# Editing a nanobody against an AMP-binding enzyme domain

The target is an AMP-binding enzyme C-terminal domain-containing protein from the Terrabacteria group.

Target sequence: MNSTLTIEDYLLDQLDFLEEVVLIRGIDDKAQPVLAVVPDQEMDWDAWWEKVSDLPHMHHPIVRAFDEIPHTATMKVQRLQLEKELKEQTN

Starting nanobody: QVQLQESGGGLVQAGGSLRLSCAASGGIPRILIVGWFRQAPGKEREFVAASRWRVPFTYYADSVRGRFTISRDNAKNTVYLEMNSLKPEDTAVYYCAARLRGQYRSDESGIYDFWGQGTQVTVSS

Predicted structure:
Amino acid sequence: MNSTLTIEDYLLDQLDFLEEVVLIRGIDDKAQPVLAVVPDQEMDWDAWWEKVSDLPHMHHPIVRAFDEIPHTATMKVQRLQLEKELKEQTN
Amino acid sequence: QVQLQESGGGLVQAGGSLRLSCAASGGIPRILIVGWFRQAPGKEREFVAASRWRVPFTYYADSVRGRFTISRDNAKNTVYLEMNSLKPEDTAVYYCAARLRGQYRSDESGIYDFWGQGTQVTVSS
């Protein structure tokens, strides 16, 4: 490997039914995956759990439509905004 | 391996319109984003517009928002840049570029892995 692979990039590479993989900071400092599925495809839970089985423990993924993940005009995920939105949903 | 071919460049008068095409071949299932960049002589290459491949999301530089429109035709594996209300400062070589899934963004080489050869756009006053 000529560069460091992030967990997000690895999972996006291995799971071609995903359009986006975002790992934000979750409860107890454990990663919280937020996933978007490619249109016209379905979430493949068996493939997900297989690929994360040898990674650091993380929370059960939250699946959102791609347009429900906040992005900047330059295509970057707004991670702090996403984290705020998820905390507001934990009532 | 993805190959990108631009076309549609040329000479146009200020206020005019032009449509660029970027045809992609090879590696199509792995494409995440196709973008347009431009570079004028003596200047750094700058972002113009981008479209995600599989979802209908587009992005524009502020300098072109409202004047340029990016679109895609998935049946032809082609992305278009419709340029309206052209100004002399839009004069540049326009490049099509693609980002593929699984590319390591921490590589510091940028987020676009494949580039076309460029097509010249010249806007005369």
């Amino acid at each position: 490997m000529n560069s460091t692979l992030t967990i997000e990039d690895y999972l996006l590479d291995q799971l071609d039914f995903l359009e986006e993989v975002v790992l934000i900071r979750g409860i107890d400092d454990k990663a919280q995956p937020v996933l978007a599925v490619v249109p016209d495809q379905e979430m493949d839970w068996d493939a997900w759990w297989e690929k994360v089985s040898d990674l650091p423990h993380m929370h059960h993924p939250i699946v959102r439509a791609f347009d429900e993940i906040p992005h900047t005009a330059t295509m970057k995920v707004q991670r702090l905004q996403l984290e705020k939105e998820l905390k507001e949903q934990t009532n | 391996q993805v190959q990108l071919q631009e076309s549609g460049g040329g000479l146009v008068q200020a206020g005019g319109s032009l449509r660029l095409s970027c045809a992609a071949s090879g590696g199509i299932p792995r494409i995440l984003i196709v973008g347009w960049f431009r570079q004028a002589p003596g200047k750094e290459r700058e972002f113009v517009a981008a479209s995600r491949w599989r979802v209908p999301f587009t992005y524009y530089a502020d300098s072109v928002r409202g004047r340029f429109t990016i679109s895609r035709d998935n049946a032809k594996n082609t992305v278009y840049l419709e340029m309206n209300s052209l100004k002399p400062e839009d004069t540049a070589v326009y490049y099509c570029a693609a980002r593929l899934r699984g590319q390591y963004r921490s590589d510091e080489s940028g987020i676009y892995d494949f580039w076309g050869q460029g097509t010249q756009v010249t806007v005369s006053s």

Every structure and binding outcome here is computed, not measured.

1. The first candidate makes two binder edits, R52W in CDR2 and R101M in CDR3. R52 forms a salt bridge with target E19, bonds to its backbone and touches F66, while R101 hydrogen-bonds to the target backbone at L12 and L18. Predicted affinity falls sharply. No reliable pose emerges, perhaps because neither replacement can reproduce arginine's polar contacts.

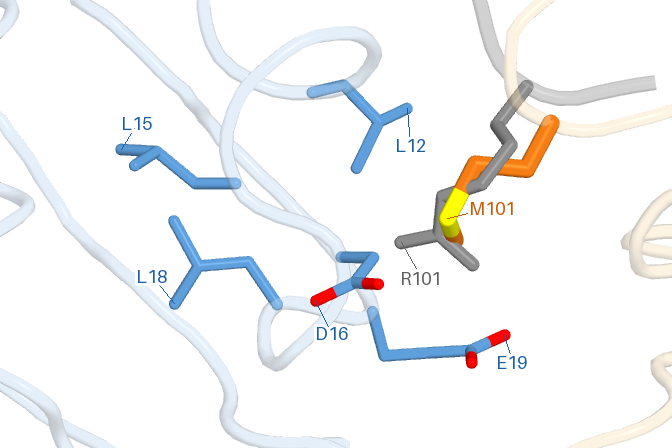
R101M, overlaid on the earlier pose near target L12 and L18, with the old side chain gray, the new one orange and target residues blue. These views use one predicted model apiece and draw its polar contacts as dashes; some don't hold up in repeat predictions, and the text doesn't count them.

2. R52M replaces the same arginine, and Y59L replaces a CDR2 tyrosine resting on target M75. This is likely a much poorer binder than the start. Again the complex cannot be placed reliably, which casts suspicion on the shared loss of R52.

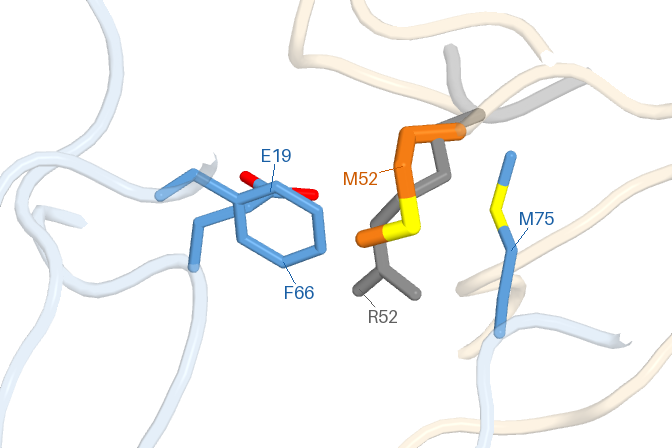
R52M beside target E19, F66 and M75.

3. I33V trims a CDR1 residue touching target M75, and S106A replaces a CDR3 serine with no stable contact. The pair is predicted to enhance affinity greatly, and both edits carry forward. The pose shifts: V33 and A106 both meet target M75, and A106 makes a backbone-to-backbone hydrogen bond with target T74. Small nonpolar side chains may let this target loop settle closer.

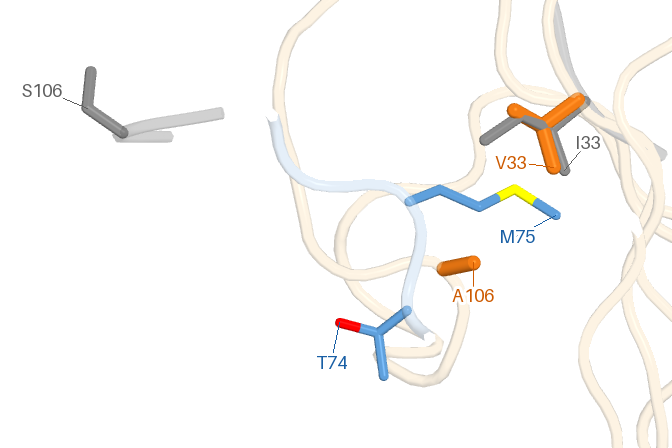
S106A and I33V at target T74 and M75, with the old binder overlaid on the new pose.

4. L32I alters a CDR1 contact with target L12, and Q103Y replaces a CDR3 glutamine that bonds to target E20 and touches V77. The result is a large predicted affinity loss. I32 only grazes the target, and Y103 trades the glutamine's contacts for a backbone bond to target D9. The ring may fit this site poorly.

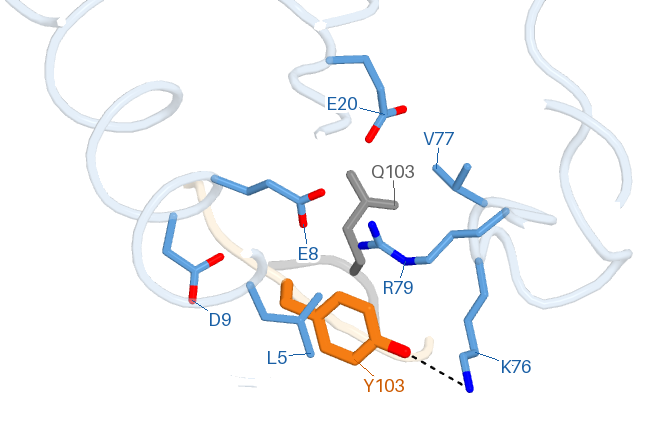
Q103Y among target D9, E20 and V77.

5. F57W enlarges a CDR2 ring lying against target F66, H71 and M75, while R101N shortens a residue now touching target D9. The candidate likely binds far less well than the running best. Both positions keep their partners, and although binder R105 leaves target T74, the contacts do not readily explain the drop.

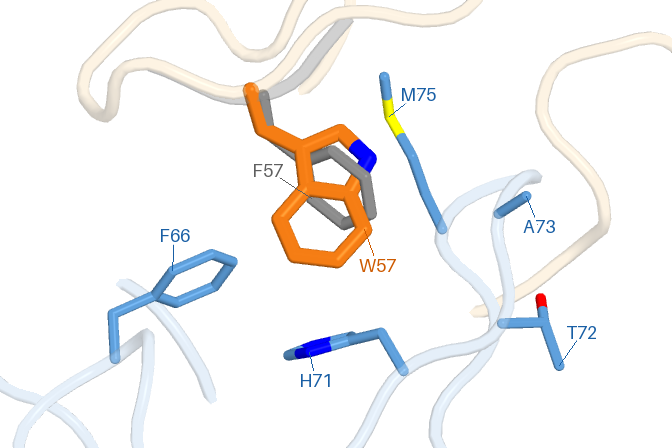
F57W against target F66, H71 and M75.

6. R54H replaces a CDR2 arginine that pairs with target E19 and bonds to the backbone of D16 and L18. Y104Q changes a CDR3 residue at the fringe of the interface. Together they reduce predicted affinity. The pose shifts and H54 touches only target V38, suggesting that histidine lacks the reach and charge for this acidic patch.

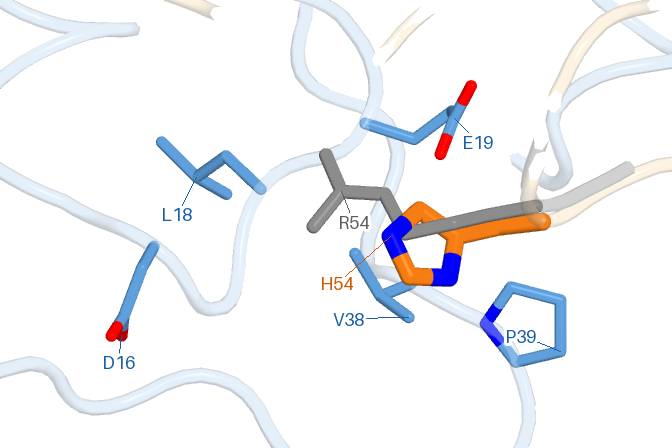
R54H near target D16, L18, E19 and V38.

7. Q103D and R105D put two acids in CDR3, where Q103 contacts target E20 and V77, and R105 lies along target T74 and K76. Predicted affinity rises, and both edits join the running best. D103 forms a salt bridge with target R79 and bonds to the V77 backbone, despite nearby target E8. D105 hydrogen-bonds to target T74. Negative charge plausibly suits a stretch of target bearing K76 and R79.

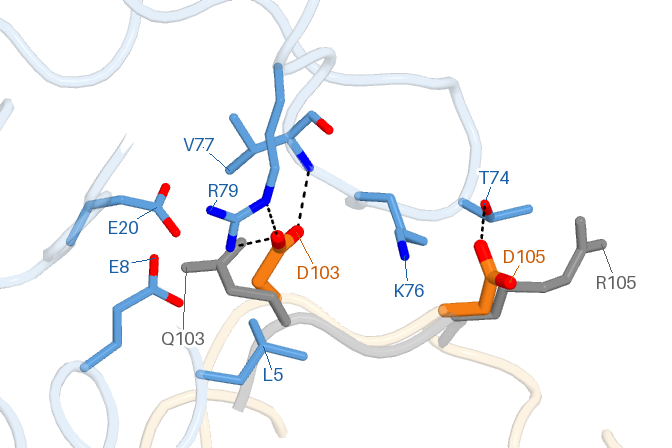
Q103D and R105D facing target T74, K76, V77 and R79.

8. V55T adds a hydroxyl where CDR2 meets target E19, P39 and F66, and D103S removes the acid paired with target R79. This is likely a weaker binder than the running best. T55 keeps valine's contacts and S103 still bonds to target V77, so the missing salt bridge is a reasonable suspect.

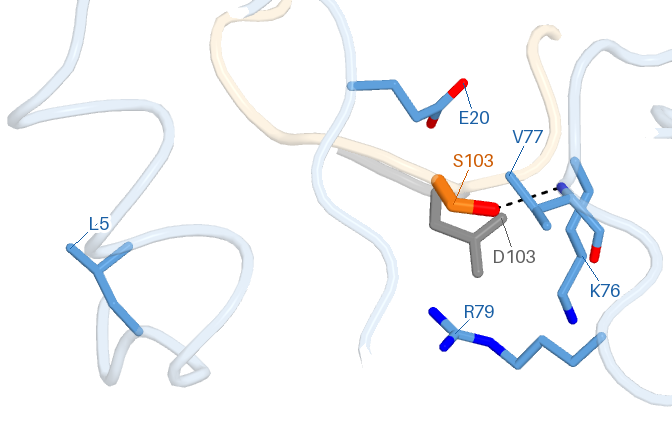
D103S near target V77 and R79.

9. F57W returns at the site formed by target F66, H71 and M75, now with G102K, at a CDR3 glycine whose backbone bonds to target D9. The modelled effect is reduced affinity. K102 gains salt bridges with target E8 and E20 but sits near R79. That repulsion, lost glycine flexibility or the bulkier W57 could outweigh the new pairs.

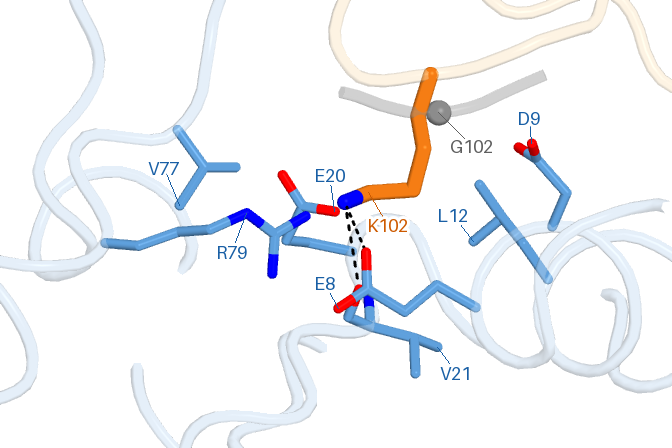
G102K among target E8, D9, E20 and R79.

10. R30H changes the CDR1 arginine paired with target D13, and Y59S removes a ring now resting on target A73 and T74. Predicted affinity holds level, and neither edit is kept. H30 and S59 bond to the target backbone at D13 and A73 respectively, and binder R52 gains a salt bridge with target E20, which may compensate.

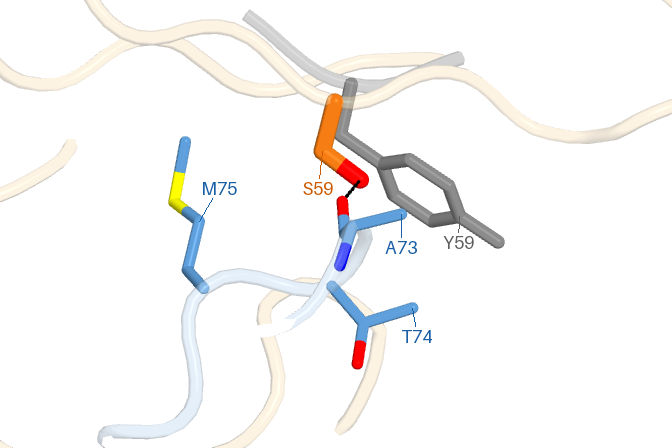
Y59S beside target A73, T74 and M75.

11. P29L replaces a CDR1 proline grazing target D16, and D103I replaces the partner of target R79. The candidate is expected to bind much more weakly than the running best. L29 finds no lasting contact, and I103 touches only target K76. Losing both the salt bridge and the bond to target V77 probably matters.

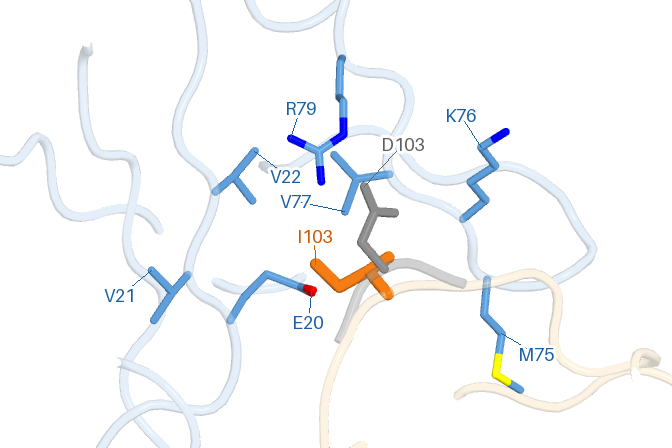
D103I near target K76, V77 and R79.

12. V55H changes the valine against target E19, P39 and F66, while D105T changes the acid bonded to target T74. The combination lowers computed affinity. H55 retains only target F66, T105 loses the hydrogen bond, and binder R54 loses its salt bridge with target E19. Either edit could be responsible.

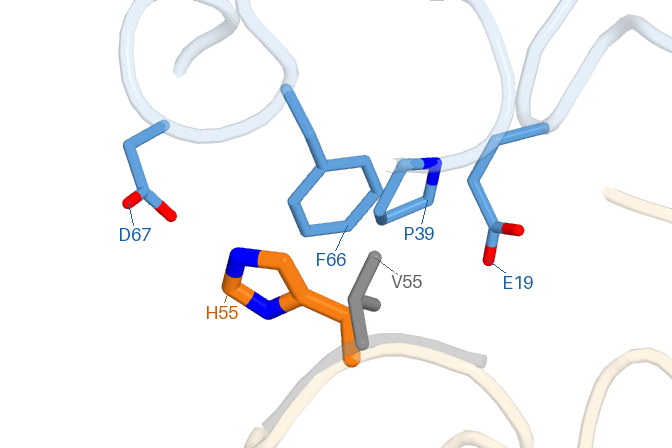
V55H beside target E19, P39 and F66.

13. R30K keeps a positive charge opposite target D13, and V55F puts a ring where valine meets target E19, P39 and F66. Predicted affinity is about unchanged, so the running best stands. K30 preserves the salt bridge and F55 keeps valine's partners, suggesting room for a larger nonpolar group.

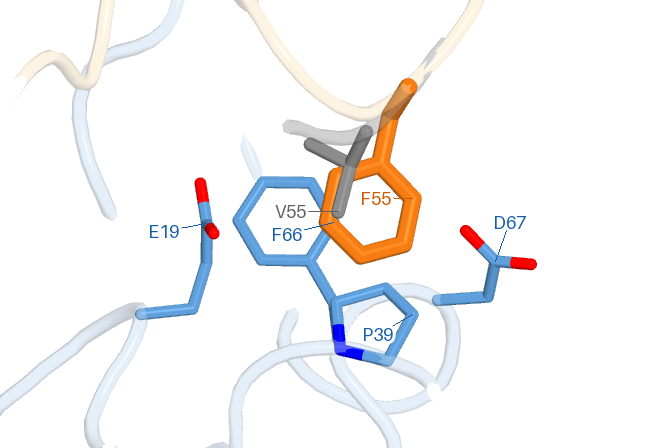
V55F against target E19, P39 and F66.

14. V33G removes a side chain touching target M75, and V55Y places tyrosine at the valine site beside target F66. This is likely a far poorer binder than the running best. The pose shifts, G33 scarcely reaches target M75, and Y55 leaves target F66 and touches V38. Weakened nonpolar packing at either site is a plausible cause.

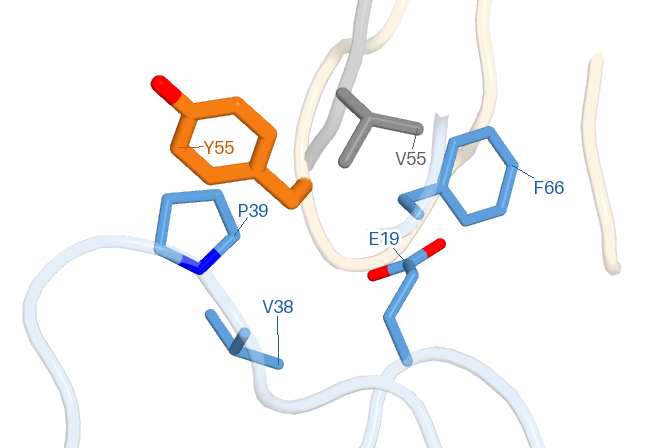
V55Y among target E19, V38, P39 and F66.

15. S51D charges a CDR2 position that grazes target M75, and V55L lengthens the residue against target E19, P39 and F66. The pair strongly reduces predicted affinity. Neither position changes partners, but binder R54 loses its bonds to the target backbone at D16 and L18, so the harm may be indirect.

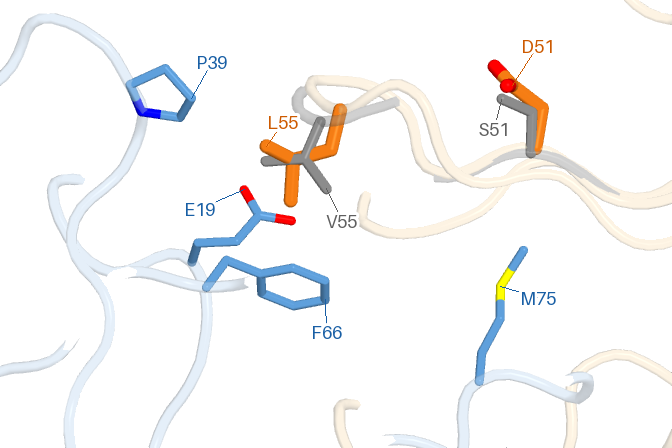
V55L and S51D with target E19, P39, F66 and M75.

16. S51E puts a longer acid at the edge of target M75, and Y59V replaces the ring on target A73 and T74. Predicted affinity is level, and the edits are dropped. E51 stays peripheral, while V59 touches target T74 and M75. Position 59 apparently does not need a ring.

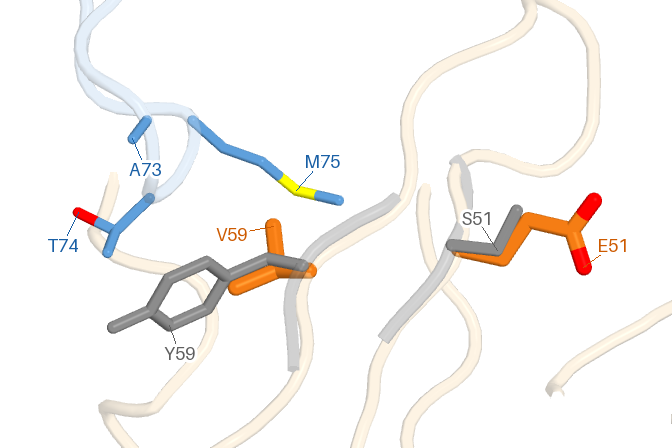
Y59V and S51E near target A73, T74 and M75.

17. D103R reverses the charge facing target R79, and D105G removes the side chain bonded to target T74. Binding is likely much weaker than in the running best. Both positions lose their former partners: R103 only brushes target D9, and G105 bonds to it through its backbone. Repulsion from the target's basic stretch may displace the loop.

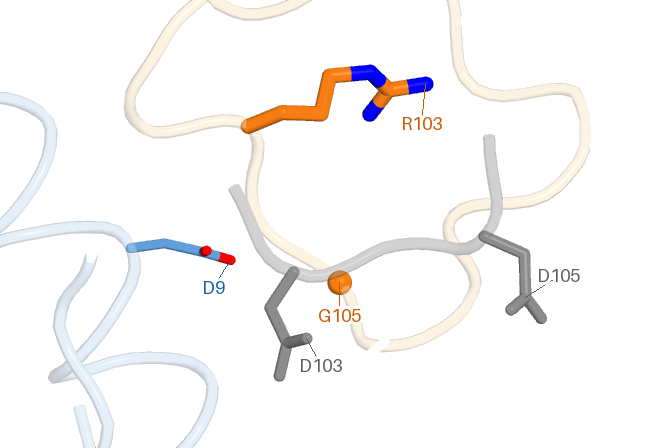
D103R and D105G near target D9, with the old binder overlaid on the new pose.

18. S51L enlarges the serine skimming target M75, and R52E reverses the charge paired with target E19. The change is predicted to cut affinity severely. No dependable pose results, as with the other R52 replacements, and an acid facing target E19 is probably repelled.

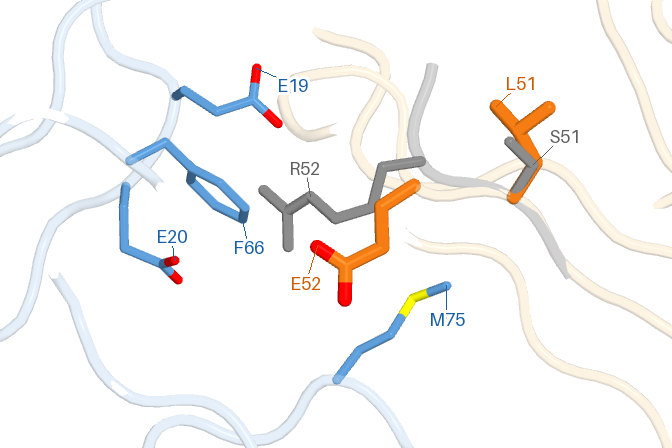
R52E and S51L, overlaid on the earlier pose near target E19, E20, F66 and M75.

19. L32G removes a leucine now only grazing target L12 and E19, and Y59F takes the hydroxyl off the ring on target A73 and T74. Predicted affinity stays about the same, and the running best is unchanged. F59 keeps those contacts, suggesting the hydroxyl is dispensable. Binder V33 loses target M75, perhaps offset by binder R101 moving to target L12 and D16.

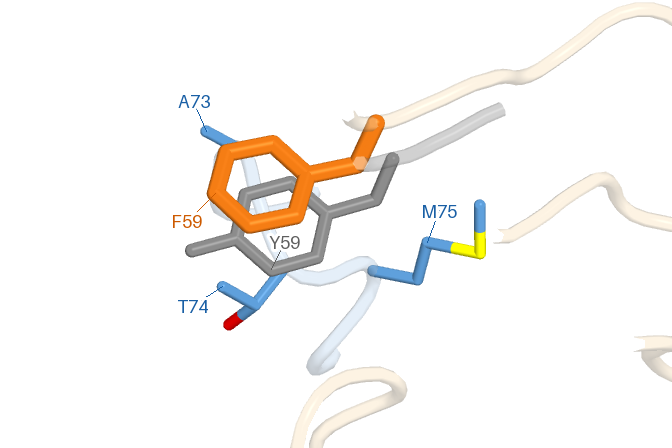
Y59F beside target A73, T74 and M75.

The best design overall is candidate 7, which carries I33V, Q103D, R105D and S106A. It has a confidently modelled interface and is predicted to bind far better than the start.

Final sequence: QVQLQESGGGLVQAGGSLRLSCAASGGIPRILVVGWFRQAPGKEREFVAASRWRVPFTYYADSVRGRFTISRDNAKNTVYLEMNSLKPEDTAVYYCAARLRGDYDADESGIYDFWGQGTQVTVSS

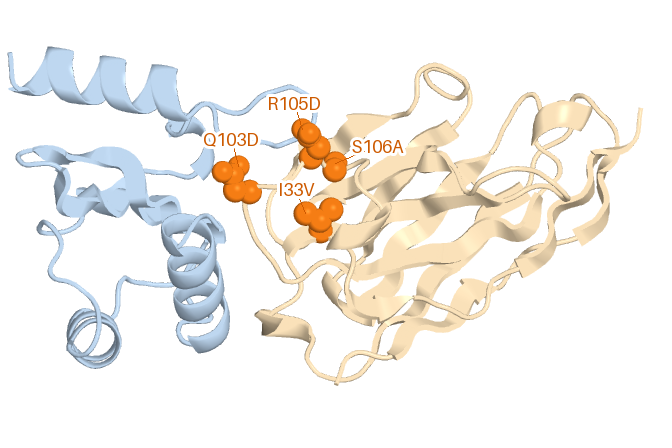
The final complex, with the target pale blue, the binder pale orange and side chains that differ from the start as orange spheres.

The predictions favor a binder that matches the target's charge patch by patch. Binder arginines at 52 and 54 engage target E19 and the neighboring backbone. In CDR3, short acids at 103 and 105 suit the target stretch from T74 to R79. Small nonpolar binder residues, V33 and A106, fit against target M75, while binder V55 and F57 cover the surface around target F66. Binder positions 30 and 59 look more forgiving.

Because the edits come in pairs, each residue's role remains an inference. Still, the predictions argue against replacing binder R52, R54, D103 or D105, or enlarging F57 to tryptophan. At 55, phenylalanine is the only substitute tried that appears in a candidate on par with the running best. Extra salt bridges alone do not ensure a predicted gain, so preserving the existing polar anchors and the packing around target M75 comes first.